# Reading a Minibinder Interface on a DUF4783 Domain-Containing Protein

The surface the binder covers is mostly the face of a β-sheet, with greasy side chains in the middle and charged and polar ones around the edge. It belongs to a bacterial DUF4783 domain-containing protein, and the binder is a 66-residue helical minibinder. Everything below is computed, not measured: structures come from a prediction model, and each change is judged by how that model rates the interface. Whether any of these designs binds in reality is unknown.

Target sequence: MYNNIQFIVKRYSINLMLLIIMSINSSFINQENTIEKIKKAIEITSPREIINLLHDDYELNIENELINSNKNKTELVLKNFFDQQPLKTLNFIHEGEVNNEINYILAEYKTETSSYSIIIFIKKKFDNLKISRLIINKE

Starting binder sequence: MEVPLEVKRFFMRMPRRMAERKGYDEAAEFIKEHEDSYEAFQAFLSAVALGKRDEIFREVDEAGRA

In silico complex, binder last:
């Protein structure tokens, strides 16, 4: 049983590592500016700023609700979440790379009543970084 | 290059809760038991990043039931 699960775990990890070679030296300045814009959009809880940073093939996942391809609906869903769960404390836990094409940011979003985990996956579109997945889960 | 233990645990709670909500109980149990595993962290991080969470949940759940 454990050995079968280890094989599945290794297969996913190996497949992701094969994407590393295609990475070029991205402009560190452009990458840093975009990541900071993404973090700021969350900090100010701005649905408009967040949707402006979405990749064309994005996914928003709040709990089990999935939204893609409709930025107007996504803006409304984000607005509703921020209105119903006003931010008290935001803590950016970690930033890392899944591979050379996908970055991630982990954050903790605390409200008066609840704590949420946020993970933001960031993928290149041409020469720009865009949010490919935004996932918000209640702790 | 090692991801801190607290970061791995923080991230892994998300796929655990997702697997639970979707009824993949063996996958959720595996995630709970391996919150400190770098290999498990990388696998689930990769699967979620690539939009393959249901696939990894199903595969791990089926392996756990065998």

At the start, helix 1 of the binder lays F10 and F11 over the target's I93, L106, A107 and I119, while R13, R17 and R21 reach the polar edge near the target's N64, N137, K138 and E139. Helix 3 places L45, V48 and A49 against the target's V98, Y104 and F121. Helices 2 and 4 lean on the target's N-terminal segment, around I5, I8, V9 and Y12.

Each step below changes one to three residues of the best design so far, the parent. A replacement is carried forward only if it outperforms that parent.

## The sheet face and its edges

Step 1 combines F10L on helix 1, F30Y on helix 2 and A47I on helix 3. Predicted binding is strongly reduced, and the starting design remains the parent. In it, F10 packs against the target's I93, L106, A107, E108 and S117, F30 against I5 and V9, and A47 against Y12. The variant's placement is too uncertain to read new contacts. Leucine offers less surface than phenylalanine, which may contribute, but three changes came together and none can be singled out.

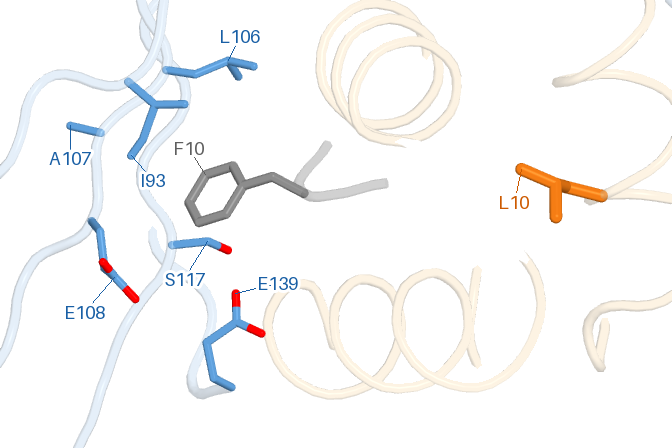
F10L in close-up, with the old side chain gray, the new one orange and target residues including I93, L106 and S117 blue. The close-ups each come from a single predicted structure, whose polar contacts are dashed; the discussion ignores those that don't recur across predictions.

Step 2 is a single replacement on helix 3, L45W. It is strongly disfavored by the calculation, so L45 stays. Leucine here nestles against the target's V98, Y104 and F121, all of them hydrophobic or aromatic. Tryptophan is also greasy but much larger, and a likely reading is that this spot has no room for the extra bulk. The model does not settle on a reliable position for the variant, so that remains an inference.

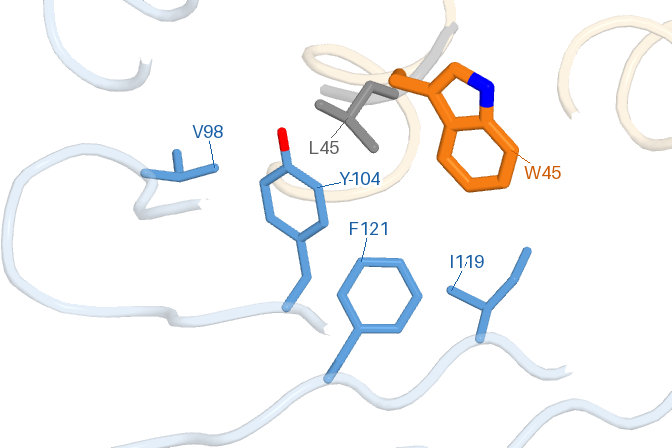
L45W beside the target's V98, Y104, I119 and F121.

Step 3 joins V3F and P4A, in the loop before helix 1, with A63L near the end of helix 4. The trio underperforms badly in silico, and the parent is unchanged. All three original residues have only light contact with the target: V3 with H94 and Y104, P4 with H94, and A63 with M1, N4, I5 and I8. Without a dependable model of the variant, the contacts don't explain so large a drop, or say which change matters most.

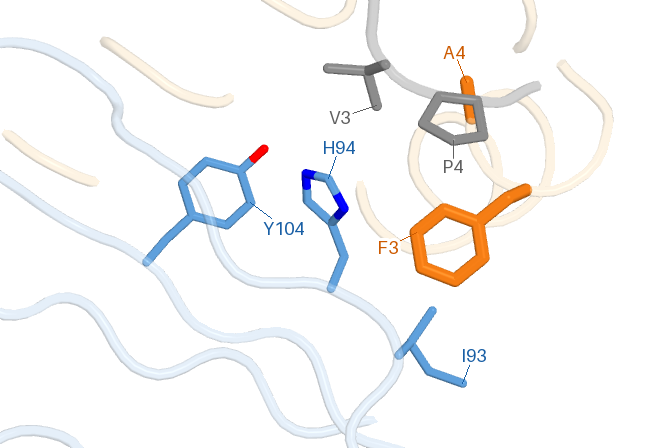
V3F and P4A near the target's I93, H94 and Y104.

## Helix 4 and the target's N-terminal segment

Step 4 brings together H34Y on helix 2 with E59L and V60I on helix 4. Predicted binding is reduced, though less drastically than in the steps above, and the parent stays. The binder's E59 had packed on the target's I8 and formed a salt bridge with its R11; H34 and V60 had only grazed the segment. None of the three new side chains keeps a consistent contact. The binder also shifts, and F10 loses its packing on I93, A107 and E108 while gaining I119. That weaker hold by F10 may explain the drop better than any single replacement does.

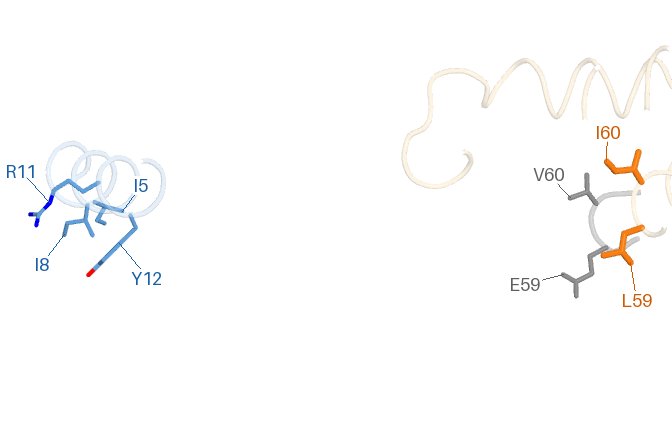
E59L and V60I near the target's I5, I8, R11 and Y12.

Step 5 pairs S46D on helix 3 with I56F on helix 4. The calculation strongly disfavors the pair, and neither is kept. S46 rests against the target's L16 and I56 against its Y12, but the variant's own contacts cannot be read with any confidence. Aspartate would put a negative charge beside a greasy leucine, which may be part of the problem. The effect of I56F cannot be separated from it.

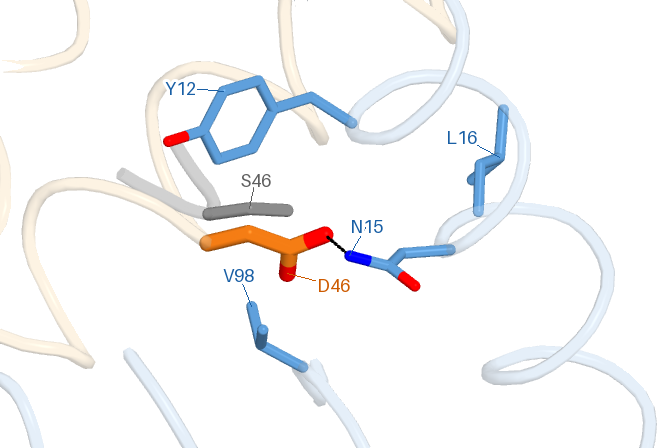
S46D near the target's Y12, N15, L16 and V98.

Step 6 combines Y38E on helix 3 with K52L and E59L on helix 4. This variant outperforms the parent in silico and becomes the new parent. Y38 had no consistent contact with the target, and E38 has none either. K52 gives up its packing on the target's Y12, and E59 its contacts with I8 and R11. The binder shifts so that V3 now packs on H94, while V48's backbone loses its hydrogen bond to R133 and R53 loses one to N61. On balance the contacts don't explain the gain. They do suggest that the lost links to the N-terminal segment are dispensable, at least in this combination.

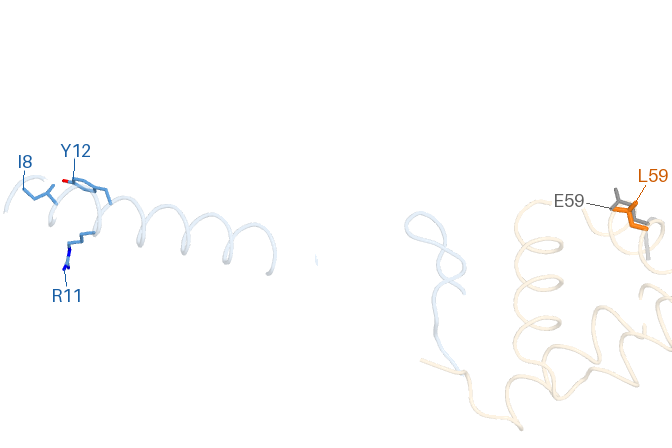
E59L near the target's I8, R11 and Y12.

## Position 10 and the end of helix 3

Step 7 puts F10R on helix 1 together with L50I at the end of helix 3 and G51S in the loop that follows. Predicted binding falls sharply, and the parent is retained. R10 forms salt bridges with the target's E108 and E139, but the packing of F10 on I93, L106, A107 and S117 is gone. S51 gains a hydrogen bond to R133, while R13 loses its salt bridge with E139. The new charge pairs probably do not repay the lost greasy contact, although L50I and G51S may share the blame.

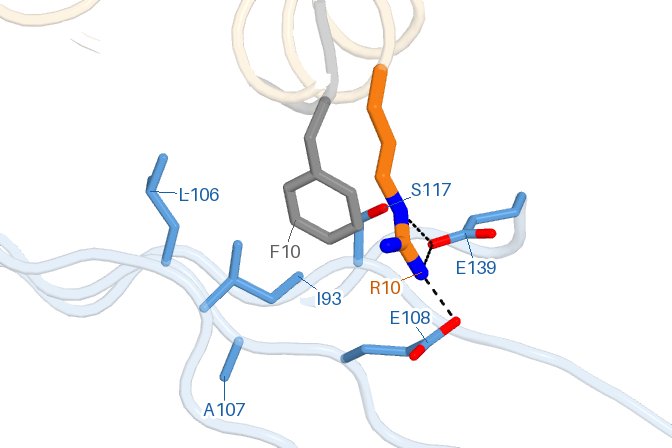
F10R among the target's I93, L106, A107, E108, S117 and E139.

Step 8 is A49G, a single replacement on helix 3. It is strongly disfavored by the calculation, and A49 is kept. The alanine packs on the target's V98 and F121, and its backbone hydrogen-bonds to R133. Glycine has only slight contact with I102, F121 and R133, and the backbone hydrogen bond is absent. Removing even this small side chain leaves less to pack with, which likely contributes to the loss.

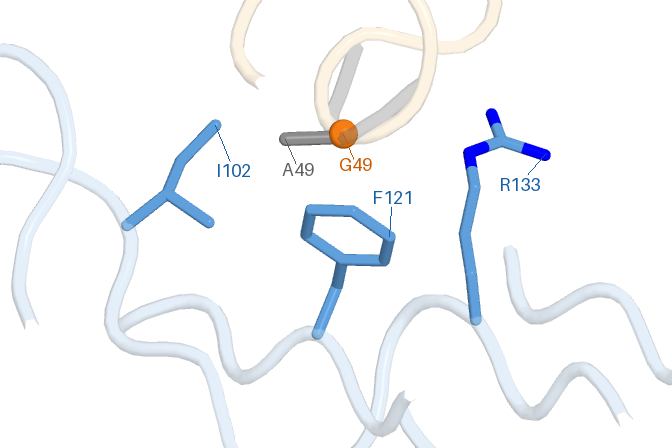
A49G beside the target's I102, F121 and R133.

Step 9 returns to helix 1 with F10W alone. Predicted binding is reduced, clearly but not severely, so phenylalanine stays. W10 still packs on the same five target residues: I93, L106, A107, E108 and S117. The differences lie nearby, where R13 loses its salt bridge with E139 and R21 trades a hydrogen bond to N64 for a salt bridge with E63. Tryptophan's greater size may crowd the site and disturb these neighbors.

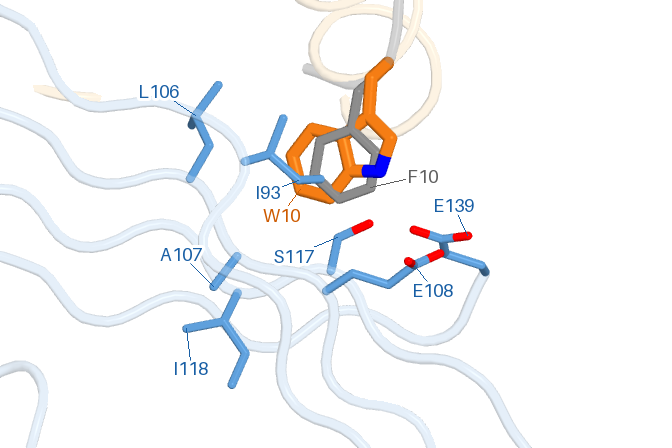
F10W with target residues including I93, L106, S117 and E139.

## The polar edge of helix 1

Step 10 joins F11Y and M18E on helix 1 with Q42E on helix 3. The combination is strongly disfavored in silico, and nothing is carried forward. F11 packs on the target's L106 and I119, M18 lightly touches I135, and Q42 has no consistent contact. No trustworthy picture of the new interface emerges. Two of the changes add polarity or charge beside greasy target residues, a plausible cause, but their effects cannot be told apart.

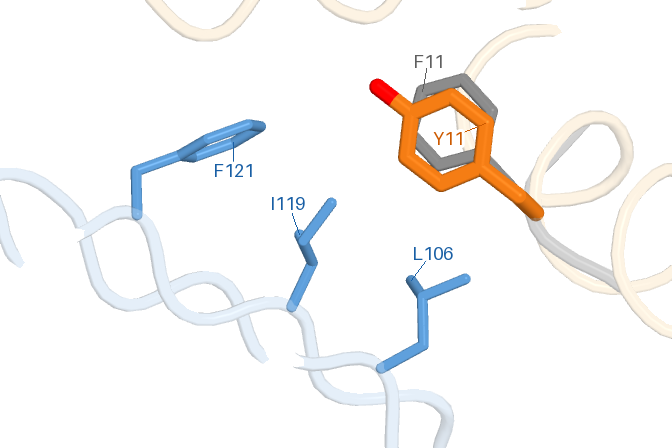
F11Y near the target's L106, I119 and F121.

Step 11 is R16A on helix 1. Predicted binding is improved, and A16 enters the new parent. Neither the arginine nor the alanine has a consistent contact with the target, so the gain does not come from position 16 touching it. Elsewhere, the side chain of R17 now hydrogen-bonds to the backbone of K138, R21 forms a salt bridge with E63, and R53 regains its hydrogen bond to N61. These additions fit the improvement, but the contacts don't show why losing R16 should bring them about.

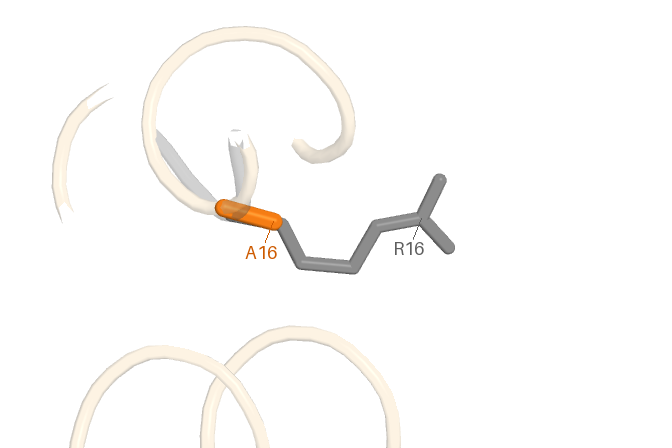
R16A, with no target residue close enough to be drawn.

Step 12 is R13Y, one turn before position 17 on the same helix. The change is strongly disfavored by the calculation, and R13 remains. In the parent this arginine forms a salt bridge with the target's E139. Tyrosine has no positive charge to offer that glutamate, which probably accounts for some of the loss. The variant is not placed reliably enough to say more.

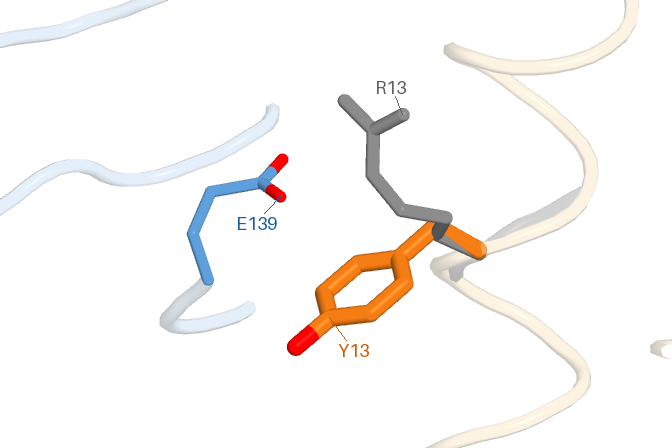
R13Y beside the target's E139.

## Aromatic, backbone and strand contacts

Step 13 pairs F10Y on helix 1 with L50M on helix 3. Predicted binding drops heavily, and both original residues stay. Y10 keeps its packing on the target's I93, L106, E108 and S117, adds E139, and hydrogen-bonds to S117 and E139. Meanwhile F11 loses L106, R13 loses its salt bridge with E139, and R53 loses its hydrogen bond to N61. M50 touches R133 only lightly, much as L50 did. The lost contacts may outweigh the new ones, but this pair alone cannot say which replacement is responsible.

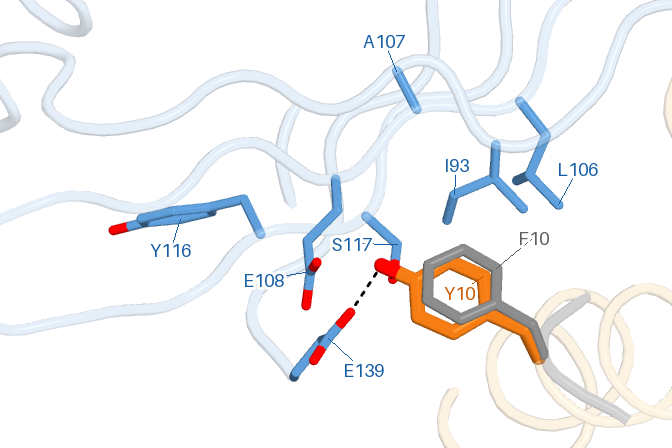
F10Y among target residues including I93, L106, S117 and E139.

Step 14 combines F41N and A49V, both on helix 3. The pair performs far worse in silico, and the parent is unchanged. F41 only skims the target's Y104, whereas A49 packs on V98 and F121 and hydrogen-bonds to R133 through its backbone. No firm contacts can be assigned to the variant. Asparagine swaps an aromatic ring for a polar group, and valine is bulkier than alanine; either could matter, and the step does not separate them.

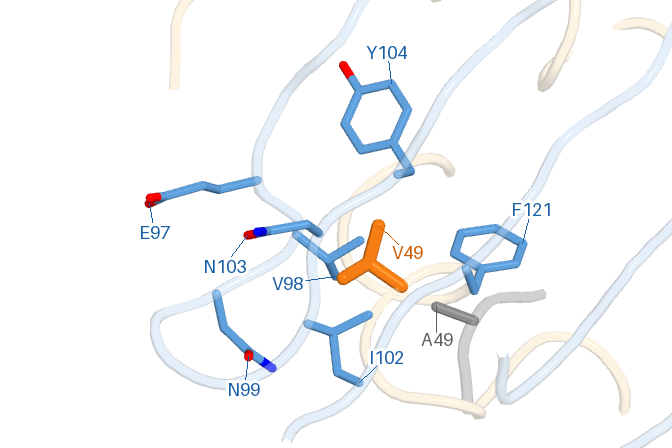
A49V with target residues including V98, I102, Y104 and F121.

Step 15 pairs F10Y with R53Y on helix 4. Predicted binding is essentially unchanged, so the parent is kept. Y10 makes the same contacts as in step 13, again with F11 losing L106 and R13 losing E139. R53 had a salt bridge with the target's E59 and a hydrogen bond to N61, but also sat near the like-charged R133. Y53 hydrogen-bonds to E59 and packs on I135. Gains and losses seem to balance. The result also shows that F10Y need not be costly, which shifts suspicion for step 13 toward L50M.

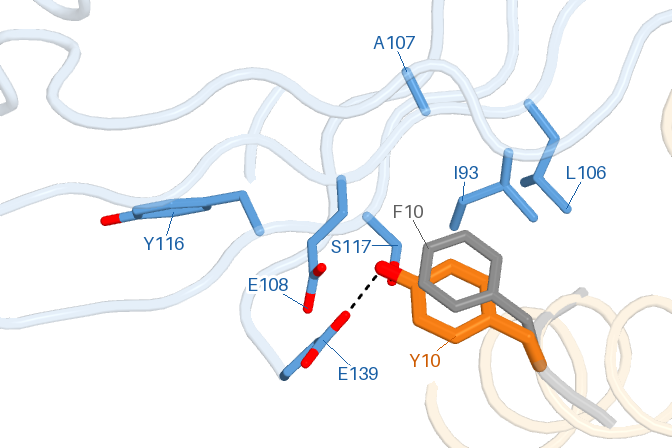
F10Y, from the pairing with R53Y, near the target's I93, L106, S117 and E139.

Step 16 tests L50I by itself. It is strongly disfavored by the calculation, and leucine stays. L50 has only light contact with the target's I102 and R133, while the backbone of I50 hydrogen-bonds to R133. Against that, R21 loses a hydrogen bond to N64 and R53 one to N61. These modest changes don't fully explain such a large drop. Since L50I was also part of step 7, the poor result there cannot be pinned on F10R.

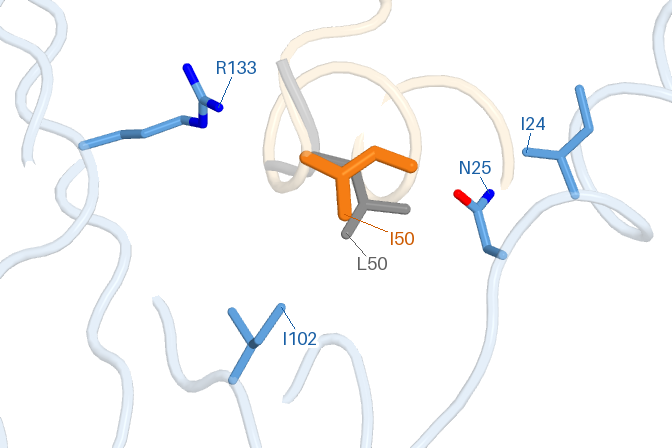
L50I near the target's I24, N25, I102 and R133.

## The arginines and helix 3 together

Step 17 replaces two helix 1 arginines at once, R17H and R21E. Predicted binding is strongly reduced, and both arginines stay. In the parent, the side chain of R17 hydrogen-bonds to the backbone of K138, while R21 forms a salt bridge with E63 and hydrogen bonds to N64 and N137. Glutamate at position 21 would bring a negative charge toward the target's own E63, a likely source of repulsion. The variant's pose is uncertain, and the share due to R17H is unknown.

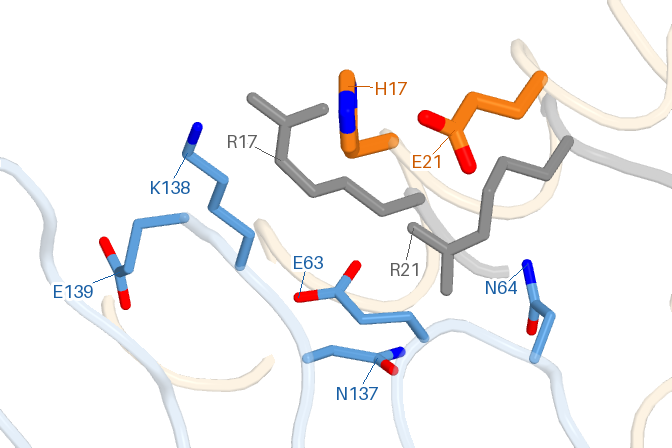
R17H and R21E near the target's E63, N64, N137, K138 and E139.

Step 18 joins P15V on helix 1 with V48I on helix 3. The pair is favored by the calculation and both replacements are carried forward. Position 15 has no consistent target contact before or after. I48 keeps V48's packing on F121, and its backbone hydrogen-bonds to R133. With a shift of the binder, R17 gains a hydrogen bond to S117, M18 packs on N137, and R21 reaches the backbone of K138. R13 loses its salt bridge with E139, R21 its hydrogen bond to N64, and R53 its salt bridge with the target's E59. Isoleucine's slightly larger greasy side chain may suit F121, but P15V could equally have contributed.

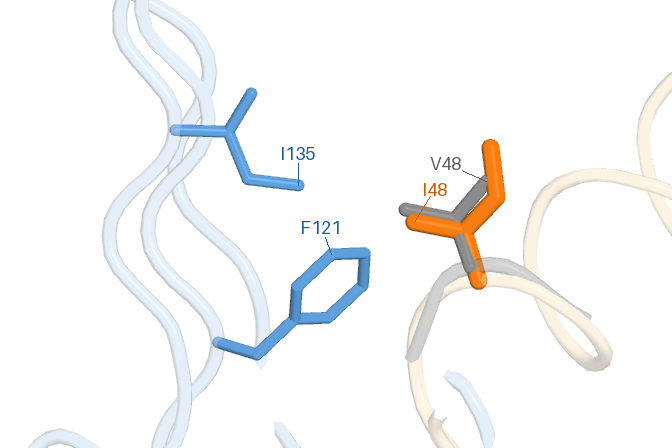
V48I beside the target's F121 and I135.

Step 19 combines R21N on helix 1 with A49E on helix 3. Predicted binding is reduced, and neither is accepted. E49 keeps the contacts of A49: packing on V98, I102 and F121, and a backbone hydrogen bond to R133. N21, by contrast, only brushes N137, losing the salt bridge with E63 and the hydrogen bond to the backbone of K138. M14 also loses its packing on I118, I135 and N137. The missing positive charge at position 21 is a reasonable suspect, though A49E is not cleared.

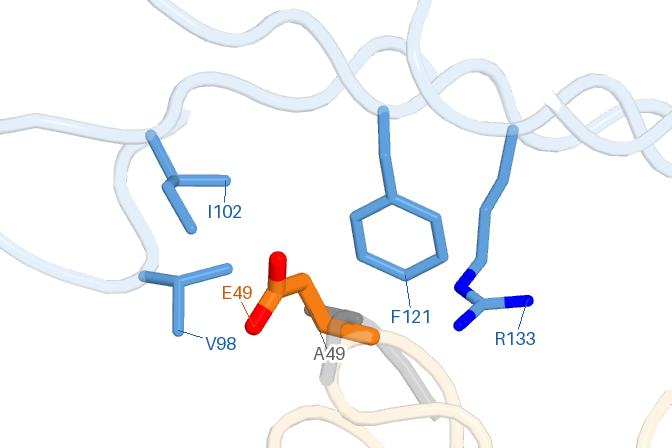
A49E near the target's V98, I102, F121 and R133.

## The final design and what this target wants

The overall best is the design from step 18. It differs from the start by P15V, R16A, Y38E, V48I, K52L and E59L, and its predicted binding is far better than the starting design's.

Final binder sequence: MEVPLEVKRFFMRMVARMAERKGYDEAAEFIKEHEDSEEAFQAFLSAIALGLRDEIFRLVDEAGRA

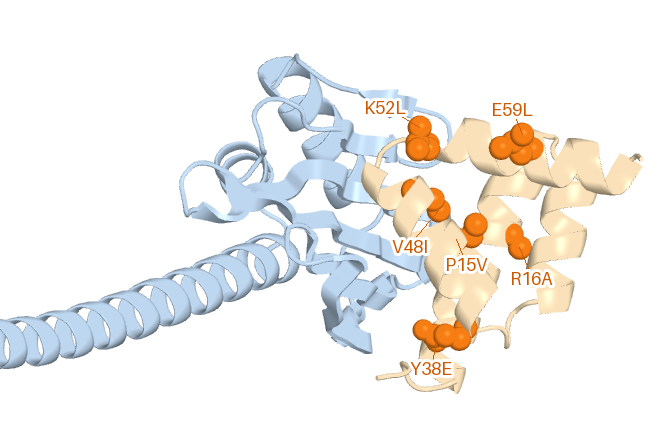
The whole final complex, with the target pale blue, the binder pale orange and the side chains that differ from the start shown as orange spheres.

The predictions favor a greasy core with a positively charged rim. On helix 1, position 10 wants an aromatic side chain over the target's I93, L106 and A107. Phenylalanine is the safest choice, tyrosine held level when paired with R53Y, and tryptophan was disfavored. Leucine and arginine did poorly there, but only in combinations. F11 and M14 extend the greasy patch over L106, I119 and I135.

On helix 3, position 45 favors leucine over tryptophan against V98, Y104 and F121. Position 49 favors alanine: glycine alone was strongly disfavored, while valine and glutamate lost only in company. Isoleucine at 48 arrived in a favorable pair. Leucine at 50 looks important despite its light contact, since isoleucine alone was costly.

Around the rim, arginines at 17 and 21 suit E63, the backbone of K138 and nearby polar groups. Replacements there were disfavored, though always in pairs. R13 also looks worth keeping, even though its salt bridge with E139 is absent from the final model. More positive charge is not always better, as R16A shows.

The final model no longer relies on the target's N-terminal segment, so the computed gains favor concentrating on the sheet. What to avoid is oversized side chains at 10 and 45, glycine at 49, and, more tentatively, negative charge at 21.